The target was a MoaD/ThiS family protein from Cellulomonas, possibly represented here by just one of its domains.

Target sequence: MPDTLMVTLRYFAGAGAAAGVEEEQAALPVGSTVADALGGAGDRRGPALTRVIAASSVMVDGVHQHTREATLRDGATLDVLPPFAGG

Its binding site spanned several strands and nearby loops, and was met by a helical minibinder of 94 residues.

Starting binder sequence: SAGAGSPAAAARAQALLRQFIRELDEAFDQLVREIPDPDELEAKFREMYHEKREEFLEQLSAKGLRPAKVFDEAMRHYDKLKRRLRRVLARRRQ

Computed backbone of the complex, before any changes:
Amino acid sequence: MPDTLMVTLRYFAGAGAAAGVEEEQAALPVGSTVADALGGAGDRRGPALTRVIAASSVMVDGVHQHTREATLRDGATLDVLPPFAGG
Amino acid sequence: SAGAGSPAAAARAQALLRQFIRELDEAFDQLVREIPDPDELEAKFREMYHEKREEFLEQLSAKGLRPAKVFDEAMRHYDKLKRRLRRVLARRRQ
Repeated sequence: MPDTLMVTLRYFAGAGAAAGVEEEQAALPVGSTVADALGGAGDRRGPALTRVIAASSVMVDGVHQHTREATLRDGATLDVLPPFAGG
Repeated sequence: SAGAGSPAAAARAQALLRQFIRELDEAFDQLVREIPDPDELEAKFREMYHEKREEFLEQLSAKGLRPAKVFDEAMRHYDKLKRRLRRVLARRRQ
């Protein structure tokens, strides 16, 4: 029956200000990717976060993500790590 | 003891942070010395910072270390270095 998974998004440094929170949980369909989770966060919280996310590095459960195509497991923690290099 | 939140893990993360800061400062100083043109300097700084930041994150990841406090400290150092860069650029654009 379960067709959703829960992830935790953590917003480091300036990402927290853009998100309006330092951390949130999100429910996603099974099969969702890192990109899906981050896109949903931007949709919920606004274009400032979308821009920060686009420039950010991401870790999932401590593993640095070189693309955003990885499929998420239930209980995953995503770290959003802005680079300021967007400036 | 071997977990990401242990005192040993914290020490390893701090060592990586110190290495990142040292290497970033050294690379910055070299760029300022070697590149007189302010537009080229700014562009090369951005490339260097991107490379160093990605290396730092990869080193944390490879050692099973979470970013936590050390990432925030790294970001504060980057902000300090950006202020130094702005002063150098302003002087060269006079």

The target offered a hydrophobic patch around Phe12, Met59 and Leu81, a polar edge at Ser57, His64 and His66, and a tail running onward from Pro82. The binder faced these with its second and third helices and the loop between them. All structures were predicted, and every outcome was computed from their interfaces rather than measured. Each candidate was compared with its parent, the best design up to that point.

The first candidate changed binder tyrosine 78 to valine, in the third helix, and predicted affinity rose. Tyrosine had rested against target Phe84, whereas valine only grazed target Pro83. Meanwhile, binder Lys82 gained a hydrogen bond to the backbone of that proline. Removing a bulky ring may have let a neighbor reach the tail. The edit was kept.

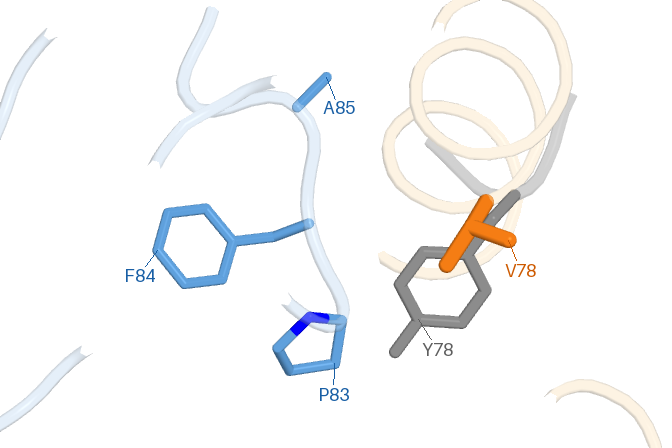
Tyrosine 78 to valine beside target Pro83, Phe84 and Ala85, with the old side chain gray, the new one orange and target residues blue. In every panel, a dashed line is a polar contact in that particular model; the text follows the consensus of the predictions, so the two can differ.

Changing binder arginine 66 to serine in the loop, together with methionine 75 to glutamine in the third helix, was computed to be unfavorable. Serine removed a positive charge near target Arg10, which would ordinarily help. However, methionine had touched target Ala13, Pro83, Phe84 and Ala85, and glutamine retained only Phe84. Lost hydrophobic packing may have outweighed the relief from repulsion, although the edits were not separated.

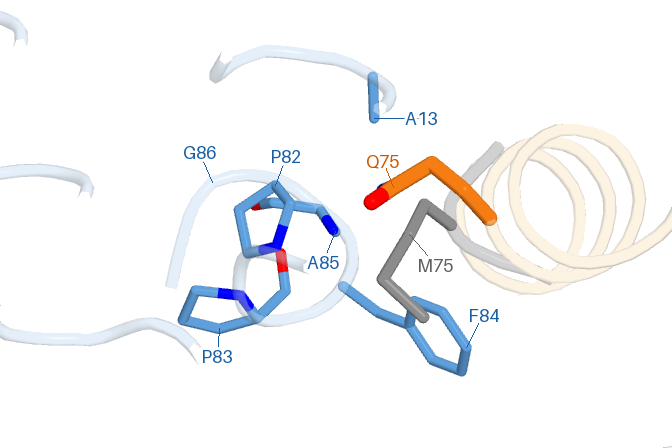
Methionine 75 to glutamine, with target Ala13 and Pro82 through Gly86.

Binder lysine 69 to glycine, in the loop, brought a predicted gain. Neither residue made lasting contact with the target, but binder Ala68 now met target Phe12, and binder Phe71 and Asp72 met target Ala13. Glycine allows backbone angles that other residues resist, so it may have helped its neighbors settle. This candidate became the parent.

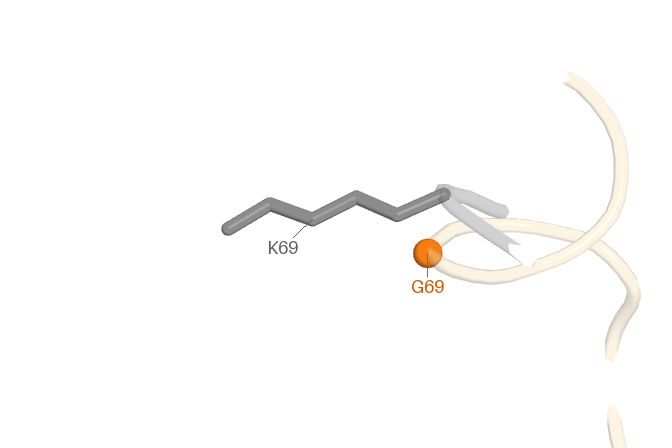
Lysine 69 to glycine, with no target residue near enough to be drawn.

With binder leucine 57 to phenylalanine, in the second helix, predicted affinity fell sharply. The ring preserved leucine's contacts with target Met59, His64 and Leu81 and added target Ser57. Farther away, several binder residues gained contact with target Phe84, but binder Asp72 and Met75 lost their hold on target Ala13, including a hydrogen bond. The extra bulk may have shifted how the whole binder sat.

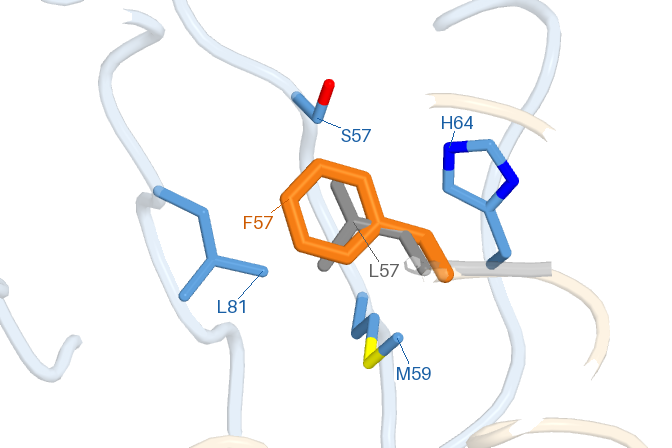
Leucine 57 to phenylalanine among target Ser57, Met59, His64 and Leu81.

The next candidate changed binder methionine 75 to tyrosine, for a large predicted loss. Tyrosine still touched target Ala13, Phe84 and Ala85, and hydrogen-bonded to the backbone of target Pro82. Yet binder Leu57, Pro67 and Phe71 parted from target Met59, Phe12 and Ala13, respectively. A rigid ring probably fitted less easily than flexible methionine, gaining a local bond at the expense of packing elsewhere.

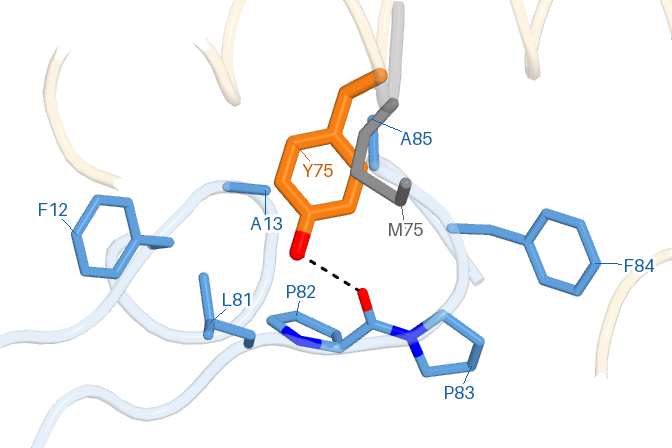
Methionine 75 to tyrosine near target Ala13, Pro82, Phe84 and Ala85.

Binder arginine 53 to glutamine, in the second helix, was computed to be favorable. In the parent, arginine had simply lain against target Pro83. Glutamine touched both Pro83 and Phe84 and hydrogen-bonded to the target backbone at Pro82 and Phe84. An amide can both donate and accept hydrogen bonds, which likely suited this exposed backbone. Binder Phe20 also reached target Phe84, while binder Tyr49 moved from target Pro83 to Phe84 and Ala85. The edit was carried forward.

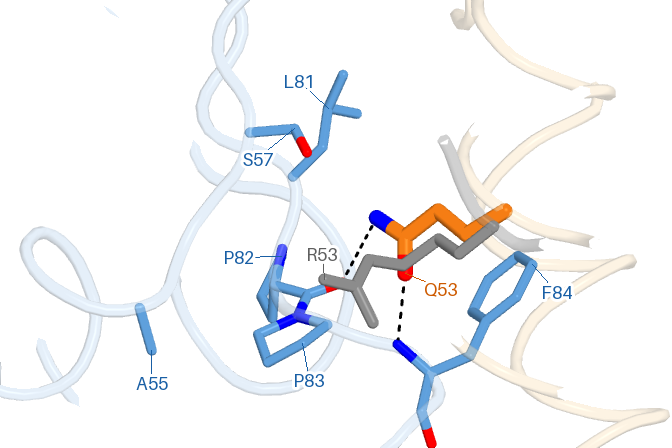
Arginine 53 to glutamine, with target Ser57 and Leu81 through Phe84.

When binder phenylalanine 20 to methionine, in the first helix, was paired with phenylalanine 71 to tryptophan, in the third, predicted affinity was lower. Methionine maintained contact with target Phe84. Tryptophan held on to target Phe12, Leu81 and Phe84 but lost Pro82, and binder Gln53 lost its bond to that proline. The larger ring may have disturbed the tail, though either edit could have been responsible.

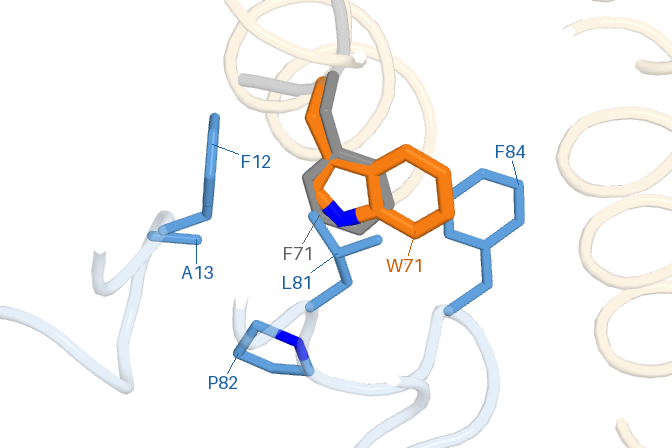
Phenylalanine 71 to tryptophan amid target Phe12, Ala13, Leu81, Pro82 and Phe84.

Changing binder glutamine 53 to methionine made predicted affinity fall steeply. Methionine is similar in size but lacks the amide, and it found no stable partner on the target. The backbone bonds from this position disappeared, and binder Phe20 and Phe71 came away from target Phe84. Alongside the arginine comparison, this suggested that polar groups at glutamine's particular reach held the tail in place.

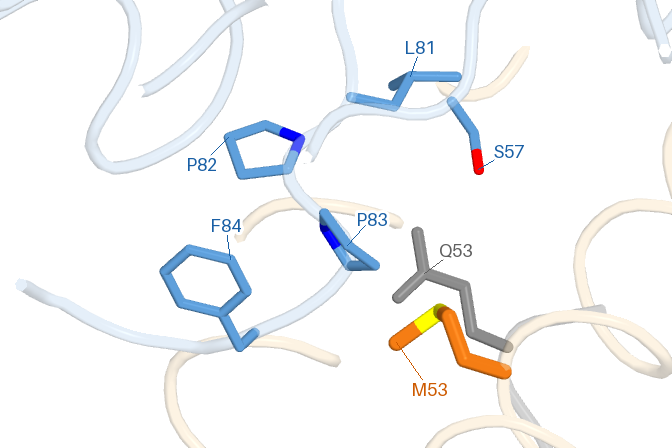
Glutamine 53 to methionine, with target Ser57 and Leu81 through Phe84.

Binder leucine 57 to phenylalanine was then tried on the parent containing Gln53, and predicted affinity was much lower. The ring again added target Ser57 while retaining His64 and Leu81. This time, binder Gln53 and Lys82 lost backbone bonds to target Pro82 and Gly86, respectively, and binder Tyr49 left target Phe84. In both parents, enlarging this side chain seemed to disrupt distant contacts.

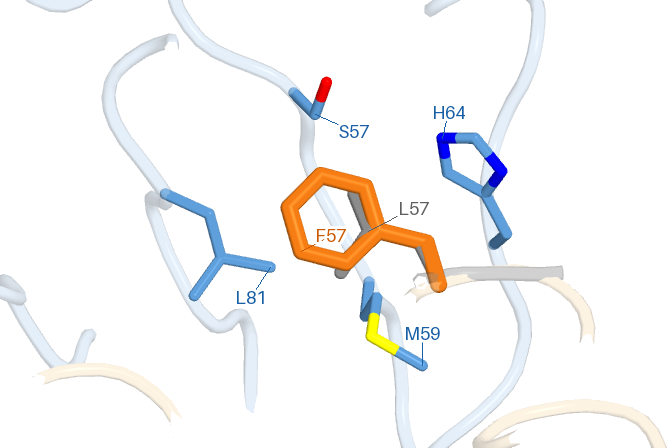
Leucine 57 to phenylalanine beside target Ser57, Met59, His64 and Leu81.

Binder glutamate 54 to isoleucine, in the second helix, and alanine 74 to glutamine, in the third, together gave a large predicted loss. Glutamate had only skimmed the target's polar edge, while alanine had sat against target Phe84. The candidate could not be placed reliably on the target, so its contacts offered no explanation. Crowding at the alanine's position was one possibility, but neither edit was isolated.

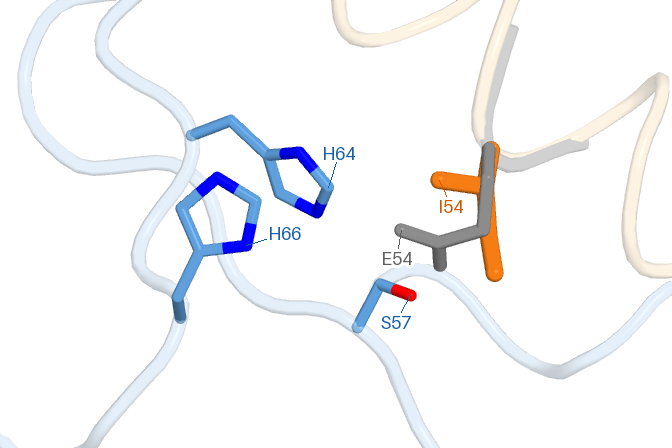
Glutamate 54 to isoleucine near target Ser57, His64 and His66, with the candidate overlaid on the parent's pose.

Another candidate combined binder phenylalanine 20 to leucine with tyrosine 49 to leucine, in the first and second helices, and predicted affinity was higher. Binder Leu20 still touched target Phe84, and binder Leu49 still touched target Phe84 and Ala85. Smaller hydrophobic side chains may have fitted the tail more comfortably, but the unchanged contacts did not explain the gain or show which edit mattered. Both passed into the new parent.

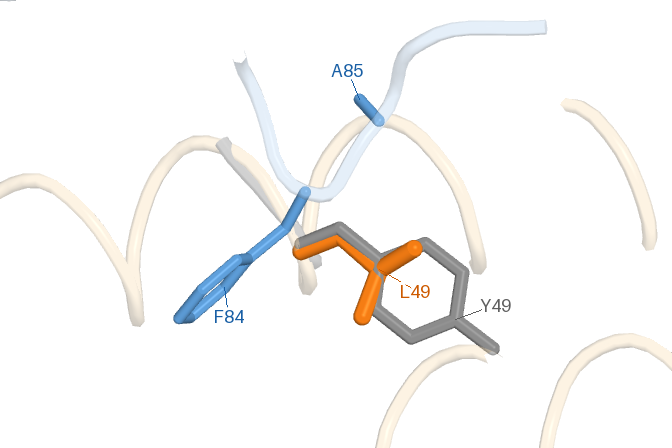
Tyrosine 49 to leucine next to target Phe84 and Ala85.

Binder glutamate 58 to asparagine, in the second helix, left predicted affinity about the same. Glutamate had hydrogen-bonded to target His64 and His66, whereas the shorter, neutral asparagine reached only His64. The charge and the bond to His66 apparently added little, perhaps because water competes for such interactions. The parent was retained.

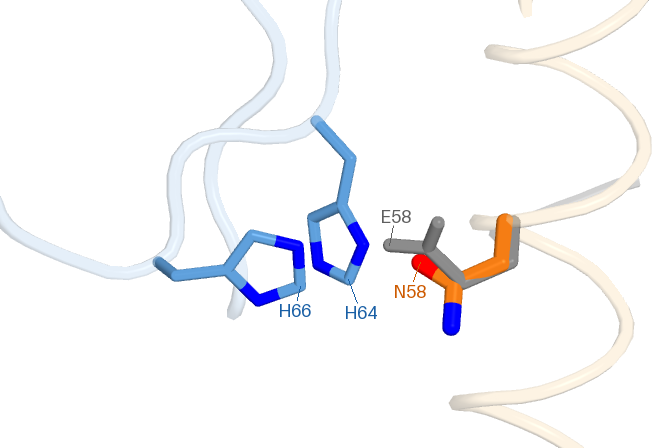
Glutamate 58 to asparagine facing target His64 and His66.

Binder arginine 46 to glutamate, also in the second helix, was computed to be roughly neutral. Contact with target Ala85 gave way to a hydrogen bond with the backbone of target Gly86. The exchange may have been an even one, leaving this position tolerant of either charge. The edit was not kept.

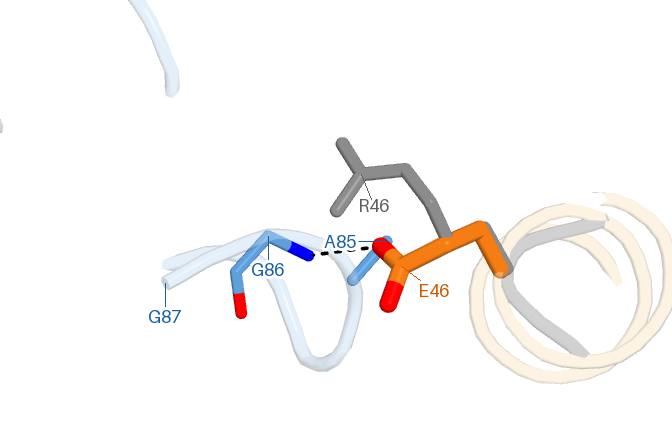
Arginine 46 to glutamate alongside target Ala85, Gly86 and Gly87.

With binder serine 61 to lysine, near the end of the second helix, predicted affinity fell. Serine had nestled against target His64 and hydrogen-bonded to its backbone. Lysine made only glancing contact with target Met59 and Gly62 through His64. Its long side chain probably could not reproduce a bond made by a small hydroxyl at close range.

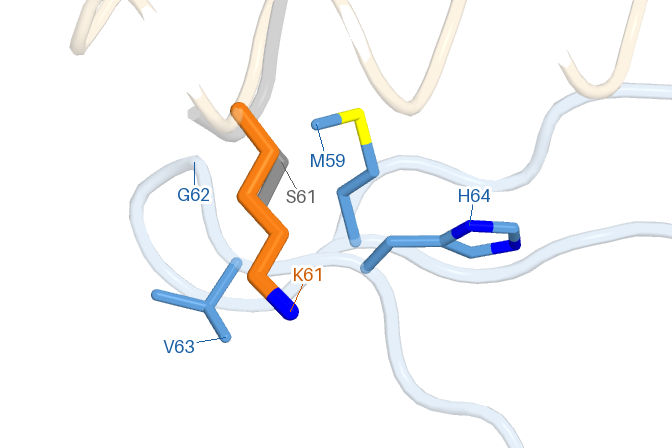
Serine 61 to lysine near target Met59, Gly62, Val63 and His64.

Pairing binder glutamine 14 to glutamate, in the first helix, with histidine 50 to threonine, in the second, made little difference to predicted affinity. Position 14 had no consistent target contact in either form, and both residues at position 50 merely brushed target Ala85. These positions seemed peripheral, and the parent stayed in place.

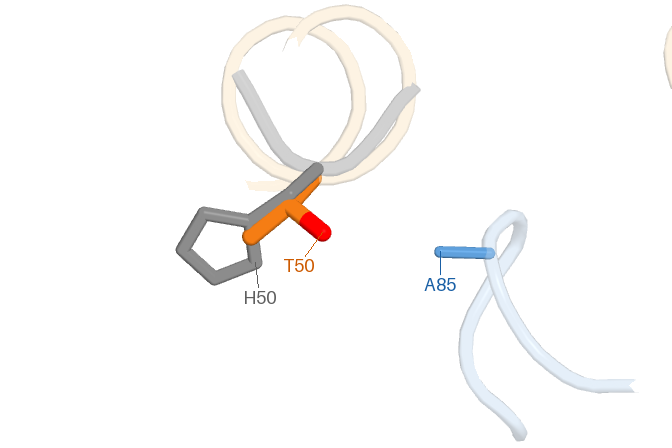
Histidine 50 to threonine beside target Ala85.

Changing binder serine 61 to proline produced a predicted loss. Proline gave up both the packing and the backbone bond at target His64, with no lasting contact in return. It can also distort a helix, but the shared outcome with lysine pointed toward loss of the small hydroxyl as the simpler explanation.

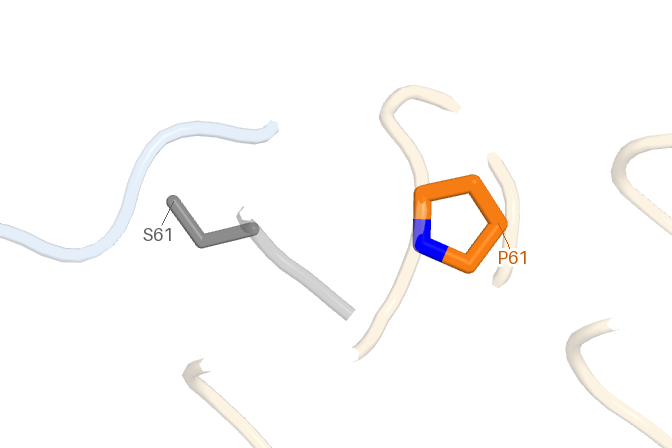
Serine 61 to proline, with the parent overlaid on the new pose and no target residue near enough to be drawn.

The best design overall carried tyrosine 78 to valine, lysine 69 to glycine, arginine 53 to glutamine, phenylalanine 20 to leucine and tyrosine 49 to leucine. Its predicted affinity was far higher than the starting binder's, and its interface was modelled with confidence.

Final binder sequence: SAGAGSPAAAARAQALLRQLIRELDEAFDQLVREIPDPDELEAKFREMLHEKQEEFLEQLSAKGLRPAGVFDEAMRHVDKLKRRLRRVLARRRQ

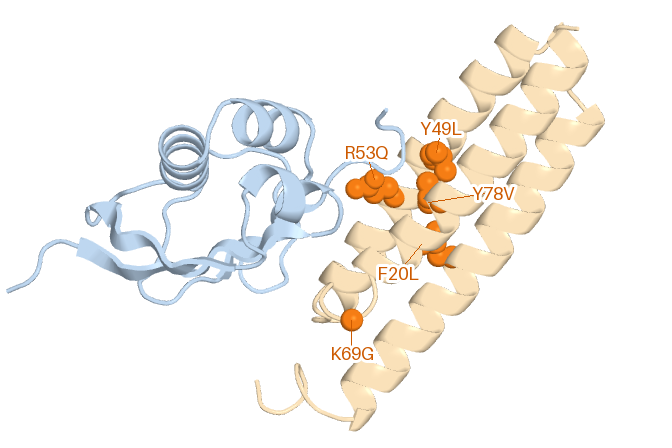
The final complex, with the target pale blue, the binder pale orange and side chains that differ from the start as orange spheres.

Taken together, the predictions favored a binder that surrounded target Phe84 with hydrophobic side chains while hydrogen-bonding to the tail's backbone. Binder Leu20, Leu49, Phe71, Ala74, Met75 and Val78 supplied the packing, and binder Gln53 and Lys82 supplied the bonds, with the clearest evidence supporting the amide at position 53. Over the target's strands, the favored binder placed Leu57, Pro67 and Phe71, with glycine at loop position 69. At target His64, a small hydroxyl on binder residue 61 was preferred, whereas binder positions 14, 46, 50 and 58 tolerated the replacements tried.

The predictions argued against aromatic rings at binder positions 57 and 75, methionine at 53, and lysine or proline at 61. Tryptophan at 71 and glutamine at 74 or 75 were also suspect, though each appeared only in a paired edit. Extra bulk that won a nearby contact while costing others across the interface was repeatedly computed to be unfavorable.